User: The target is the energy transducer TonB from Flavobacteriaceae: VIDEVPVFPGCENESDEEAKKKCMSSGIANFVNSNFKVKEMREFAEVGMNRVIVQFKIDSTGQVVNAEARARSPELEAEAIRVVNALPKMEPGKQRGKEVGVMYSLPIVFQVGE

The starting antibody Fv, numbered sequentially along each chain, is: VH: QVQLQQSGPGLVKPSGTLSLTCAVSGASIVDLVVLSWVRQSPGRGLEWIGGIQINEGASYSPSLKSRVTMSVDQPKNQFSLHLTSVTAADTAVYYCARIQLELEYWGQGTLVTVSS VL: DIQLTQSPSSLSVSVGDRVTITCRASQAIYEFLAWYQQKPGKAPKLLLYAASTLQSGVPSRFSGSGSGTDFTLTISSLQPEDFATYYCQHQNGYGFFGGGTKVEIK

Modelled complex:
Amino acid sequence: VIDEVPVFPGCENESDEEAKKKCMSSGIANFVNSNFKVKEMREFAEVGMNRVIVQFKIDSTGQVVNAEARARSPELEAEAIRVVNALPKMEPGKQRGKEVGVMYSLPIVFQVGE
Amino acid sequence: QVQLQQSGPGLVKPSGTLSLTCAVSGASIVDLVVLSWVRQSPGRGLEWIGGIQINEGASYSPSLKSRVTMSVDQPKNQFSLHLTSVTAADTAVYYCARIQLELEYWGQGTLVTVSS
Amino acid sequence: DIQLTQSPSSLSVSVGDRVTITCRASQAIYEFLAWYQQKPGKAPKLLLYAASTLQSGVPSRFSGSGSGTDFTLTISSLQPEDFATYYCQHQNGYGFFGGGTKVEIK
């Protein structure tokens, strides 16, 4: 359990750690949703709802490393990895005042219309 | 805080059109999010109706595809469900939902009864 | 189309019991399965996604396992607030739900 969550750019002035966590989760979600190239991925996806499960580490310097993804196609996995690797540098998480790496796992969700 | 507020008539005549609207507050629907409708017949299970994402289009349950449309009204921050040619089998509680990463936000539910 | 078959359709159990609910998919869906809880008069609540990932705010007595076609939801020690109906859902394509499992007080 970490004492301080990573801080996403723009979340520095949130009132407490819970607010910073929500701000970071929203910031990551919005970045991913804005940068995932759904139109280019359509041919590698199925009609309807699609998910890519991506996991990565925010290391002790605040950089994203070790991204891995699982999806129905390798093209979807590669796109998810590209997007999370493009996340901005964050302030690292801390435990007992020391910068530590933090693991994240999230689903990228998108719709392919008929 | 994101909230979904449903509106629309609770009574629809057979062969008519069921129309429901879901207003989103606390977030903009122009973000890349999936908007969906789910229904539940009395005493029965959940049924996914369809989903829509702005600029990516909609998909509908195959069993309802011929009778259903969904639309987004960006200026009003609302999305809507239209189901035509209704019968008593369409009597159900209807829920709208918003998915950004997972299905996170639900409307309050609307009981729609199809009866003469 | 993918069909999801839940079993059992209902359970009569006591507080403190270990509860196991299964969901079987007609085709491989890998880990793309969600579990929902629904109480009467309320919208469903997401418990787990990606078969085994616990949603934020959900008590740790809930767990999920499985991949491919066979999936299990487990409540390690049933609490009074856990009496509800539980649904599995395929998370991709058309989002089909299982038939539900009603967990009732014995």
């Amino acid at each position: 359990v970490i004492d301080e969550v990573p801080v996403f750019p723009g979340c520095e002035n949130e009132s407490d750690e819970e607010a910073k966590k929500k701000c970071m989760s929203s910031g990551i979600a919005n970045f991913v949703n804005s940068n995932f190239k759904v139109k280019e991925m359509r041919e590698f996806a199925e009609v309807g709802m699609n998910r890519v499960i991506v996991q990565f580490k925010i290391d002790s310097t605040g950089q994203v490393v070790n991204a891995e993804a699982r999806a129905r196609s390798p093209e979807l996995e590669a796109e998810a990895i590209r997007v999370v690797n493009a996340l901005p540098k964050m302030e690292p998480g801390k435990q007992r005042g020391k910068e530590v790496g933090v693991m994240y796992s999230l689903p990228i969700v998108f719709q392919v219309g008929e | 805080q994101v909230q979904l507020q449903q509106s629309g008539p609770g009574l629809v005549k057979p062969s008519g059109t069921l129309s429901l609207t879901c207003a989103v507050s606390g977030a903009s629907i122009v973000d890349l999010v999936v908007l969906s409708w789910v229904r539940q017949s009395p005493g029965r299970g959940l049924e996914w109706i369809g989903g829509i994402q702005i600029n990516e289009g909609a998909s509908y349950s195959p069993s309802l595809k011929s009778r259903v449309t969904m639309s987004v009204d960006q200026p009003k921050n609302q999305f809507s469900l239209h189901l035509t040619s209704v019968t008593a089998a369409d009597t159900a509680v209807y829920y709208c939902a918003r998915i950004q990463l997972e299905l996170e936000y639900w409307g309050q539910g609307t009981l729609v009864t199809v009866s003469s | 189309d993918i069909q999801l078959t839940q079993s059992p359709s209902s359970l009569s159990v006591s507080v403190g019991d270990r509860v196991t609910i299964t969901c079987r998919a007609s085709q491989a869906i890998y880990e793309f399965l969600a579990w929902y809880q629904q109480k009467p008069g309320k919208a469903p609540k997401l418990l787990l996604y990606a078969a085994s990932t616990l949603q934020s705010g959900v008590p740790s007595r809930f767990s999920g396992s499985g991949s491919g076609t066979d999936f299990t939801l487990t409540i390690s020690s049933l609490q009074p607030e856990d009496f509800a109906t539980y649904y599995c859902q395929h998370q991709n394509g058309y989002g089909f739900f299982g038939g539900g499992t009603k967990v009732e007080i014995k």

Reply: All structures and binding effects here are computed rather than measured, so they may be mistaken.

User: Heavy-chain Ser59 in CDR-H2 hydrogen-bonds to target Gln111 and rests against Glu114; heavy-chain Glu102 in CDR-H3 lies on target Pro107. Is S59E with E102P an improvement over the starting template?

Reply: No, it's a large predicted step backward, with no reliable pose. Glutamate may repel target Glu114, or proline may distort CDR-H3, but the pairing hides which matters.

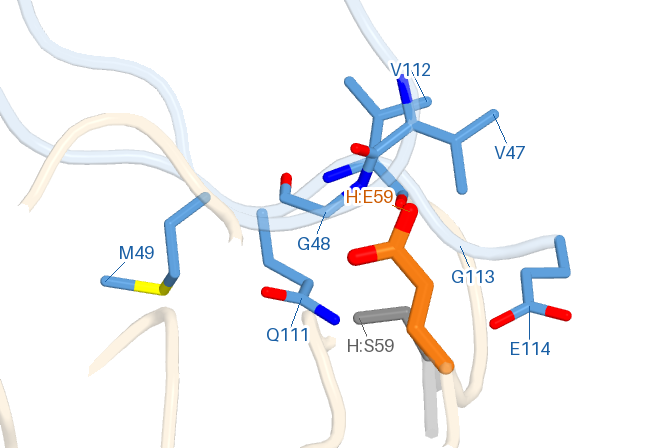
Heavy-chain S59E overlaid on the template's pose near target Gln111 and Glu114, with the old side chain gray, the new orange and target residues blue. The close-ups each come from a single predicted structure, whose polar contacts are dashed; the text follows the consensus of the predictions, so the two can differ.

User: In CDR-L3, light-chain Gly93 makes a backbone hydrogen bond with target Met49, and light-chain Tyr94 grazes target Glu114. Does the G93R, Y94N candidate bind more tightly?

Reply: No, predicted binding is far weaker, and its placement is uncertain. Glycine may allow a close backbone approach that arginine obstructs, though Y94N could contribute.

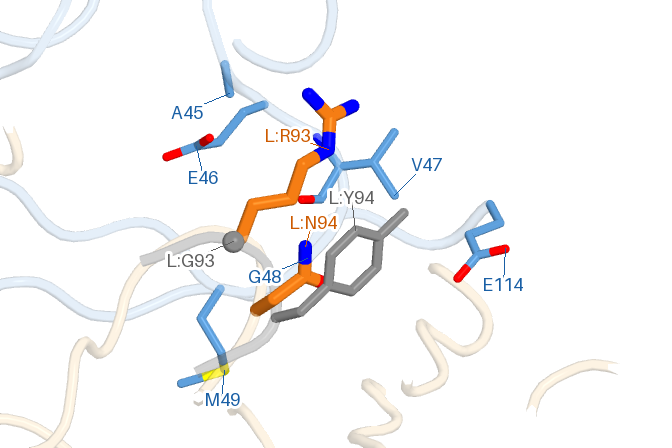
Light-chain G93R and Y94N overlaid on the template's pose near target Met49 and Glu114.

User: Does heavy-chain S59P with light-chain Y94F strengthen the hold? The serine bonds to target Gln111, while the tyrosine only brushes target Glu114.

Reply: No, modelled binding gets much weaker, again without a trustworthy pose. Y94F removes just a hydroxyl, so the likelier cause is proline, which cannot make serine's side-chain hydrogen bond and restricts the backbone.

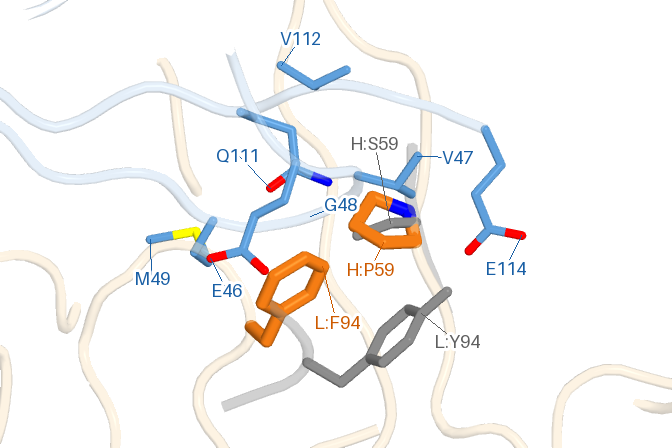
Heavy-chain S59P and light-chain Y94F overlaid on the template's pose near target Gln111 and Glu114.

User: Heavy-chain Tyr60 in CDR-H2 bonds through its backbone to target Glu114, and heavy-chain Glu102 touches target Pro107. Is Y60R with E102K an improvement?

Reply: No, it's predicted to be on par. Arginine keeps the backbone bond and adds a salt bridge to Glu114, while lysine still lies on Pro107. That contact seems to need no particular charge, and water may blunt the new bridge's value.

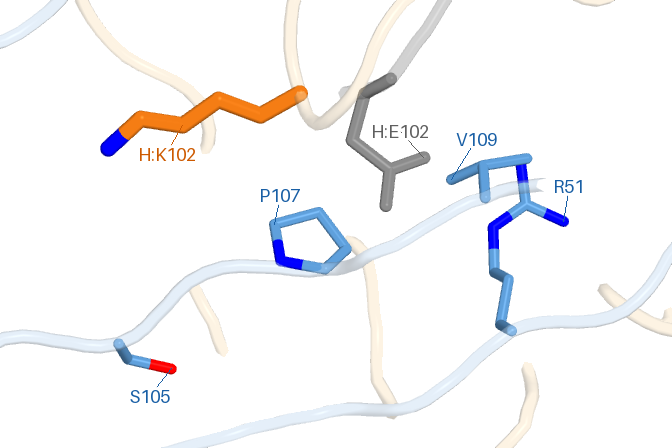
Heavy-chain E102K near target Pro107 and Val109.

User: Heavy-chain Leu32 in CDR-H1 sits against Asn33 on a target helix. Does L32N bind more tightly?

Reply: No, computed binding is essentially unchanged. Asparagine keeps that contact, and heavy-chain Gln53 picks up target Phe110. Leucine's hydrophobicity apparently offers little beside this polar spot.

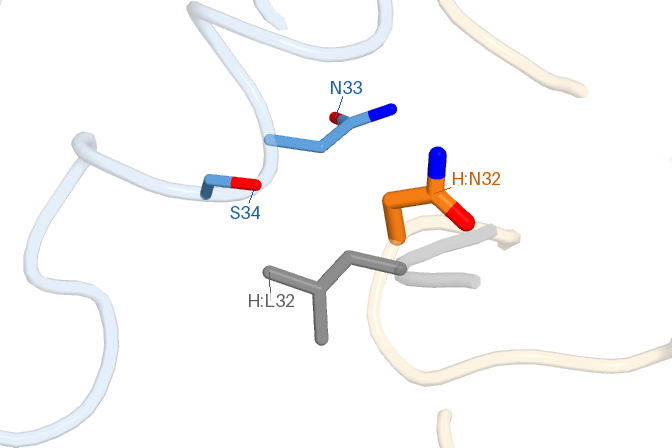
Heavy-chain L32N beside target Asn33 and Ser34.

User: Does heavy-chain L32E with light-chain Y94H strengthen binding? The leucine meets target Asn33, and the tyrosine skims target Glu114.

Reply: No, predicted binding stays roughly where it was. Glutamate still meets Asn33, histidine finds no lasting contact, and heavy-chain Gln100 leaves target Ala29. Neither original side chain looks essential.

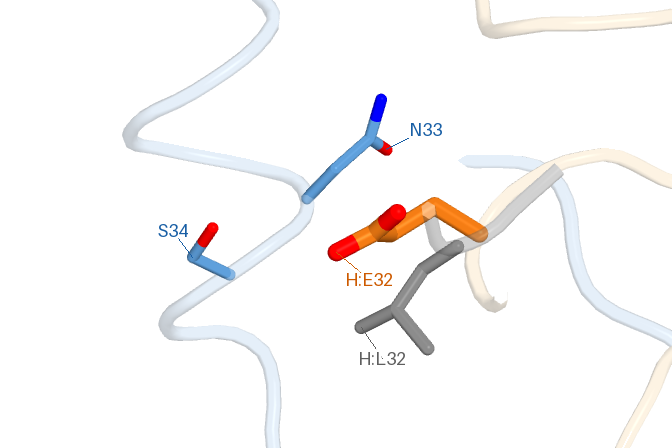
Heavy-chain L32E beside target Asn33 and Ser34.

User: Heavy-chain Gln53 in CDR-H2 lies against target Gln111 and hydrogen-bonds to its backbone. Heavy-chain Leu101 in CDR-H3 touches target Ala29 and Leu106. Is Q53V with L101I an improvement?

Reply: No, it's a predicted step backward. Valine contacts target Met49, Phe110 and Gln111 but loses the hydrogen bond, and isoleucine shifts to target Pro107. The lost bond or isoleucine's branching near the backbone could be responsible.

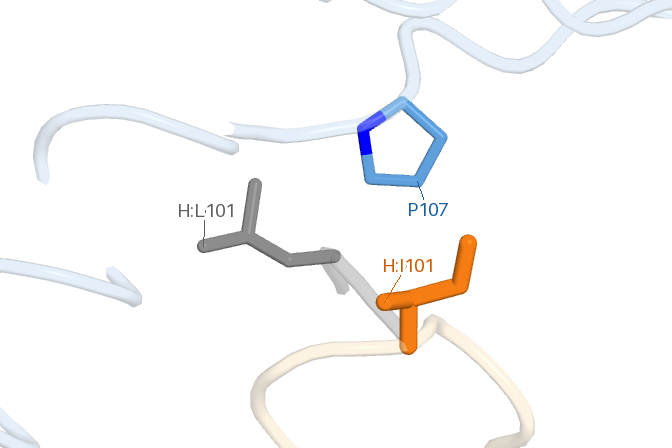
Heavy-chain L101I near target Pro107, with the old binder overlaid on the new pose.

User: Heavy-chain Val30 in CDR-H1 has no stable target contact. Light-chain Asn92 in CDR-L3 touches target Asn50 and bonds to the backbone of Arg51. Does V30K with N92Q bind more tightly?

Reply: Yes, it's predicted to bind more tightly, and becomes the template. Lysine makes no steady contact, and glutamine keeps asparagine's partners. Elsewhere, heavy-chain Asp31, Leu32 and Gln53 gain target Asn33, Phe36 and Phe110, respectively. The heavy-chain loops may settle better, but neither change can be credited alone.

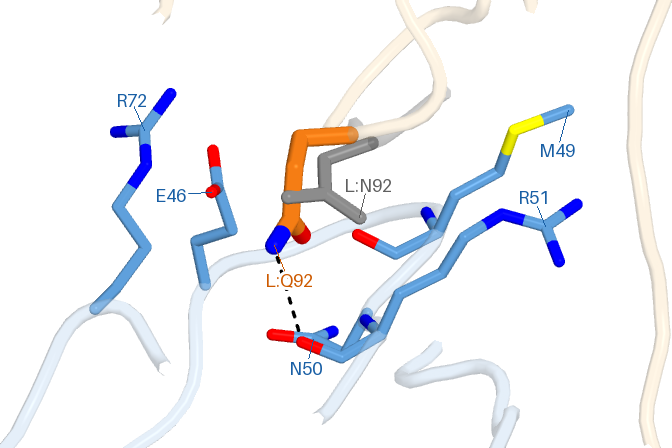
Light-chain N92Q near target Asn50 and Arg51.

User: Heavy-chain Glu102 now hydrogen-bonds to target Ser25 besides touching Pro107. Does E102W strengthen the hold?

Reply: No, modelled binding gets far weaker. Tryptophan contacts target Ser25, Leu106 and Pro107, but the hydrogen bond disappears and heavy-chain Leu101 loses target Ile108. Since flexible lysine was tolerated in an earlier pair, the rigid ring's bulk seems a likelier problem than the lost negative charge.

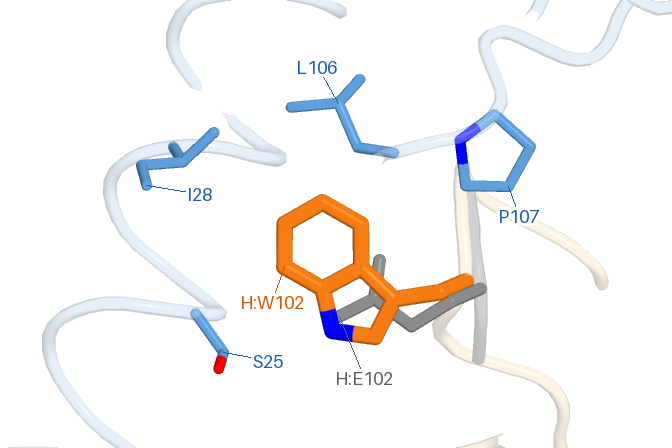
Heavy-chain E102W near target Ser25, Leu106 and Pro107.

User: In this template, heavy-chain Leu32 nestles against target Val32, Asn33, Phe36 and Val38, with a backbone bond to Asn33. Is L32G an improvement?

Reply: Yes, a predicted improvement, and it's carried forward. Glycine keeps only the backbone bond. Heavy-chain Gln100 gains a hydrogen bond to target Asn30 and contact with Asn33, which heavy-chain Asp31 releases. Heavy-chain Leu101 trades target Ile108 for Pro107. Removing the side chain may let CDR-H3 seat better, which would explain why similarly sized asparagine and glutamate brought no gain earlier.

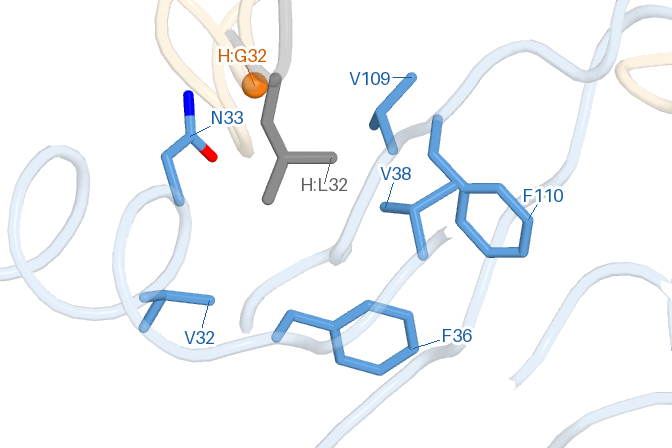
Heavy-chain L32G near target Val32, Asn33, Phe36 and Val38.

User: In CDR-H3, heavy-chain Leu101 touches target Ala29, Val32 and Pro107, and heavy-chain Leu103 touches target Ser25. Does L101G with L103F bind more tightly?

Reply: Yes, computed binding is tighter, making this the template. Glycine only skims the target, while phenylalanine spreads across its helix at Ser25, Ser26 and Ala29. Heavy-chain Gln100 moves from target Ala29 and Asn33 to lean on Asn30, and heavy-chain Gly32 loses its backbone bond. Glycine may free the loop to lay the ring over those small residues, though neither change is tested alone.

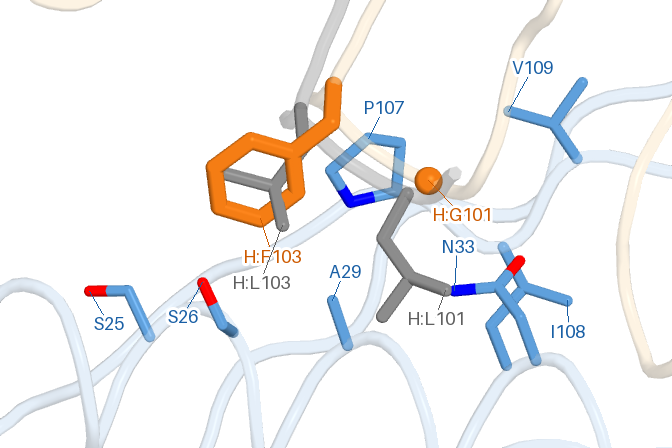
Heavy-chain L101G and L103F near target Ser25, Ser26, Ala29 and Pro107.

User: Heavy-chain Ile52 in CDR-H2 grazes target Gln111, and light-chain framework Tyr49 rests on target Pro107. Does heavy-chain I52H with light-chain Y49W strengthen binding?

Reply: No, predicted binding stays about level. Histidine remains peripheral, tryptophan covers target Ile53 and Leu106 as well as Pro107, and heavy-chain Glu56 gains a salt bridge to target Arg42. The added contacts don't explain the flat result.

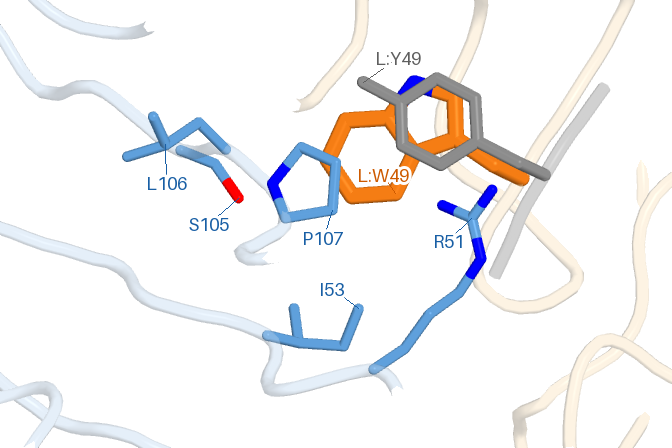
Light-chain Y49W near target Ile53, Leu106 and Pro107.

User: Heavy-chain Gly32 now just brushes target Asn33, Ser34 and Val109, while heavy-chain Glu102 lies on target Pro107. Is G32A with E102W an improvement?

Reply: No, it's a large step backward in the predictions. Alanine's backbone bonds to target Asn30 and Asn33, and tryptophan lies along target Ser105 to Pro107, bonding to Ser105's backbone. However, heavy-chain Asn55 and Ser59 lose their bonds to target Lys39 and Gln111. Tryptophan, already harmful alone, is the stronger suspect and may displace the binder.

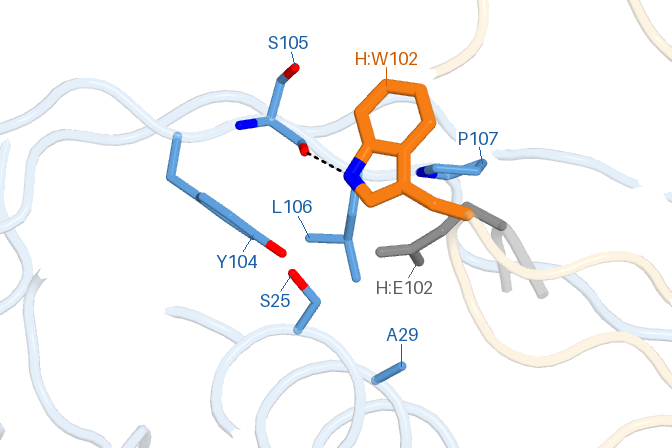
Heavy-chain E102W near target Ser105, Leu106 and Pro107.

User: Heavy-chain Gln100 in CDR-H3 leans on target Asn30 and hydrogen-bonds to it. Does Q100L bind more tightly?

Reply: No, modelled binding is essentially unchanged. Leucine touches target Asn30 and Asn33 without the hydrogen bond, and heavy-chain Asn55 loses its bond to target Lys39. The broader contact may offset those losses.

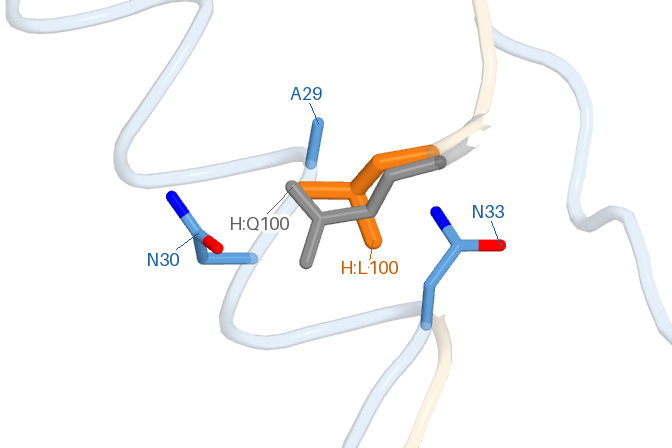
Heavy-chain Q100L near target Asn30 and Asn33.

User: Heavy-chain Glu56 in CDR-H2 touches target Val38, and its backbone bonds to target Arg42 and Gly113. Light-chain Tyr94 grazes target Val47 and Glu114. Does heavy-chain E56G with light-chain Y94K strengthen the hold?

Reply: No, predicted binding stays roughly where it was. Glycine keeps only the Gly113 bond, heavy-chain Asn55 releases target Lys39, and lysine forms a salt bridge with target Glu114. Gains and losses may cancel, or both side chains may matter little.

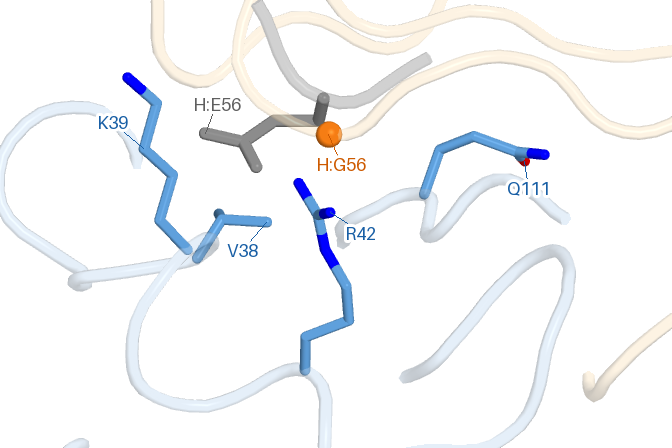
Heavy-chain E56G near target Val38, Lys39 and Arg42.

User: Which design is best overall, and what does this target want?

Reply: The best carries heavy-chain V30K, L32G, L101G and L103F with light-chain N92Q. It has a confidently modelled interface and is predicted to bind far better than the start: VH: QVQLQQSGPGLVKPSGTLSLTCAVSGASIKDGVVLSWVRQSPGRGLEWIGGIQINEGASYSPSLKSRVTMSVDQPKNQFSLHLTSVTAADTAVYYCARIQGEFEYWGQGTLVTVSS VL: DIQLTQSPSSLSVSVGDRVTITCRASQAIYEFLAWYQQKPGKAPKLLLYAASTLQSGVPSRFSGSGSGTDFTLTISSLQPEDFATYYCQHQQGYGFFGGGTKVEIK

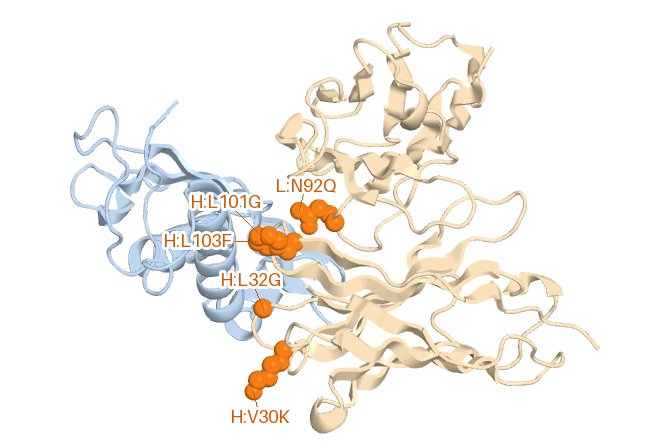
The final complex, with the target pale blue, the binder pale orange and side chains differing from the start as orange spheres.

The predictions favor preserving hydrogen bonds along the target's extended segments. Heavy-chain Gly51, Gln53 and Ser59 hold target Gln111, while the backbones of heavy-chain Glu56 and Ala58 pair with target Gly113 and Glu114. Light-chain Gln92 and Gly93 bond to the backbones of target Arg51 and Met49. Heavy-chain Val34 and Ile99 supply hydrophobic contact at target Val109, and heavy-chain Lys65 and light-chain Glu31 form salt bridges with target Glu114 and Arg70.

Against the target's helix, the predictions favor glycine at heavy-chain 32, and glycine at 101 paired with phenylalanine at 103. Heavy-chain 100 accepts glutamine or leucine, and heavy-chain 102 suits a long, flexible side chain.

They disfavor tryptophan at heavy-chain 102 and, on evidence from paired changes only, proline there, replacing heavy-chain Ser59 or light-chain Gly93, and combining heavy-chain Q53V with L101I. Candidates adding salt bridges to target Glu114 bring no predicted gain, and extra contacts alone are a poor guide to better binding.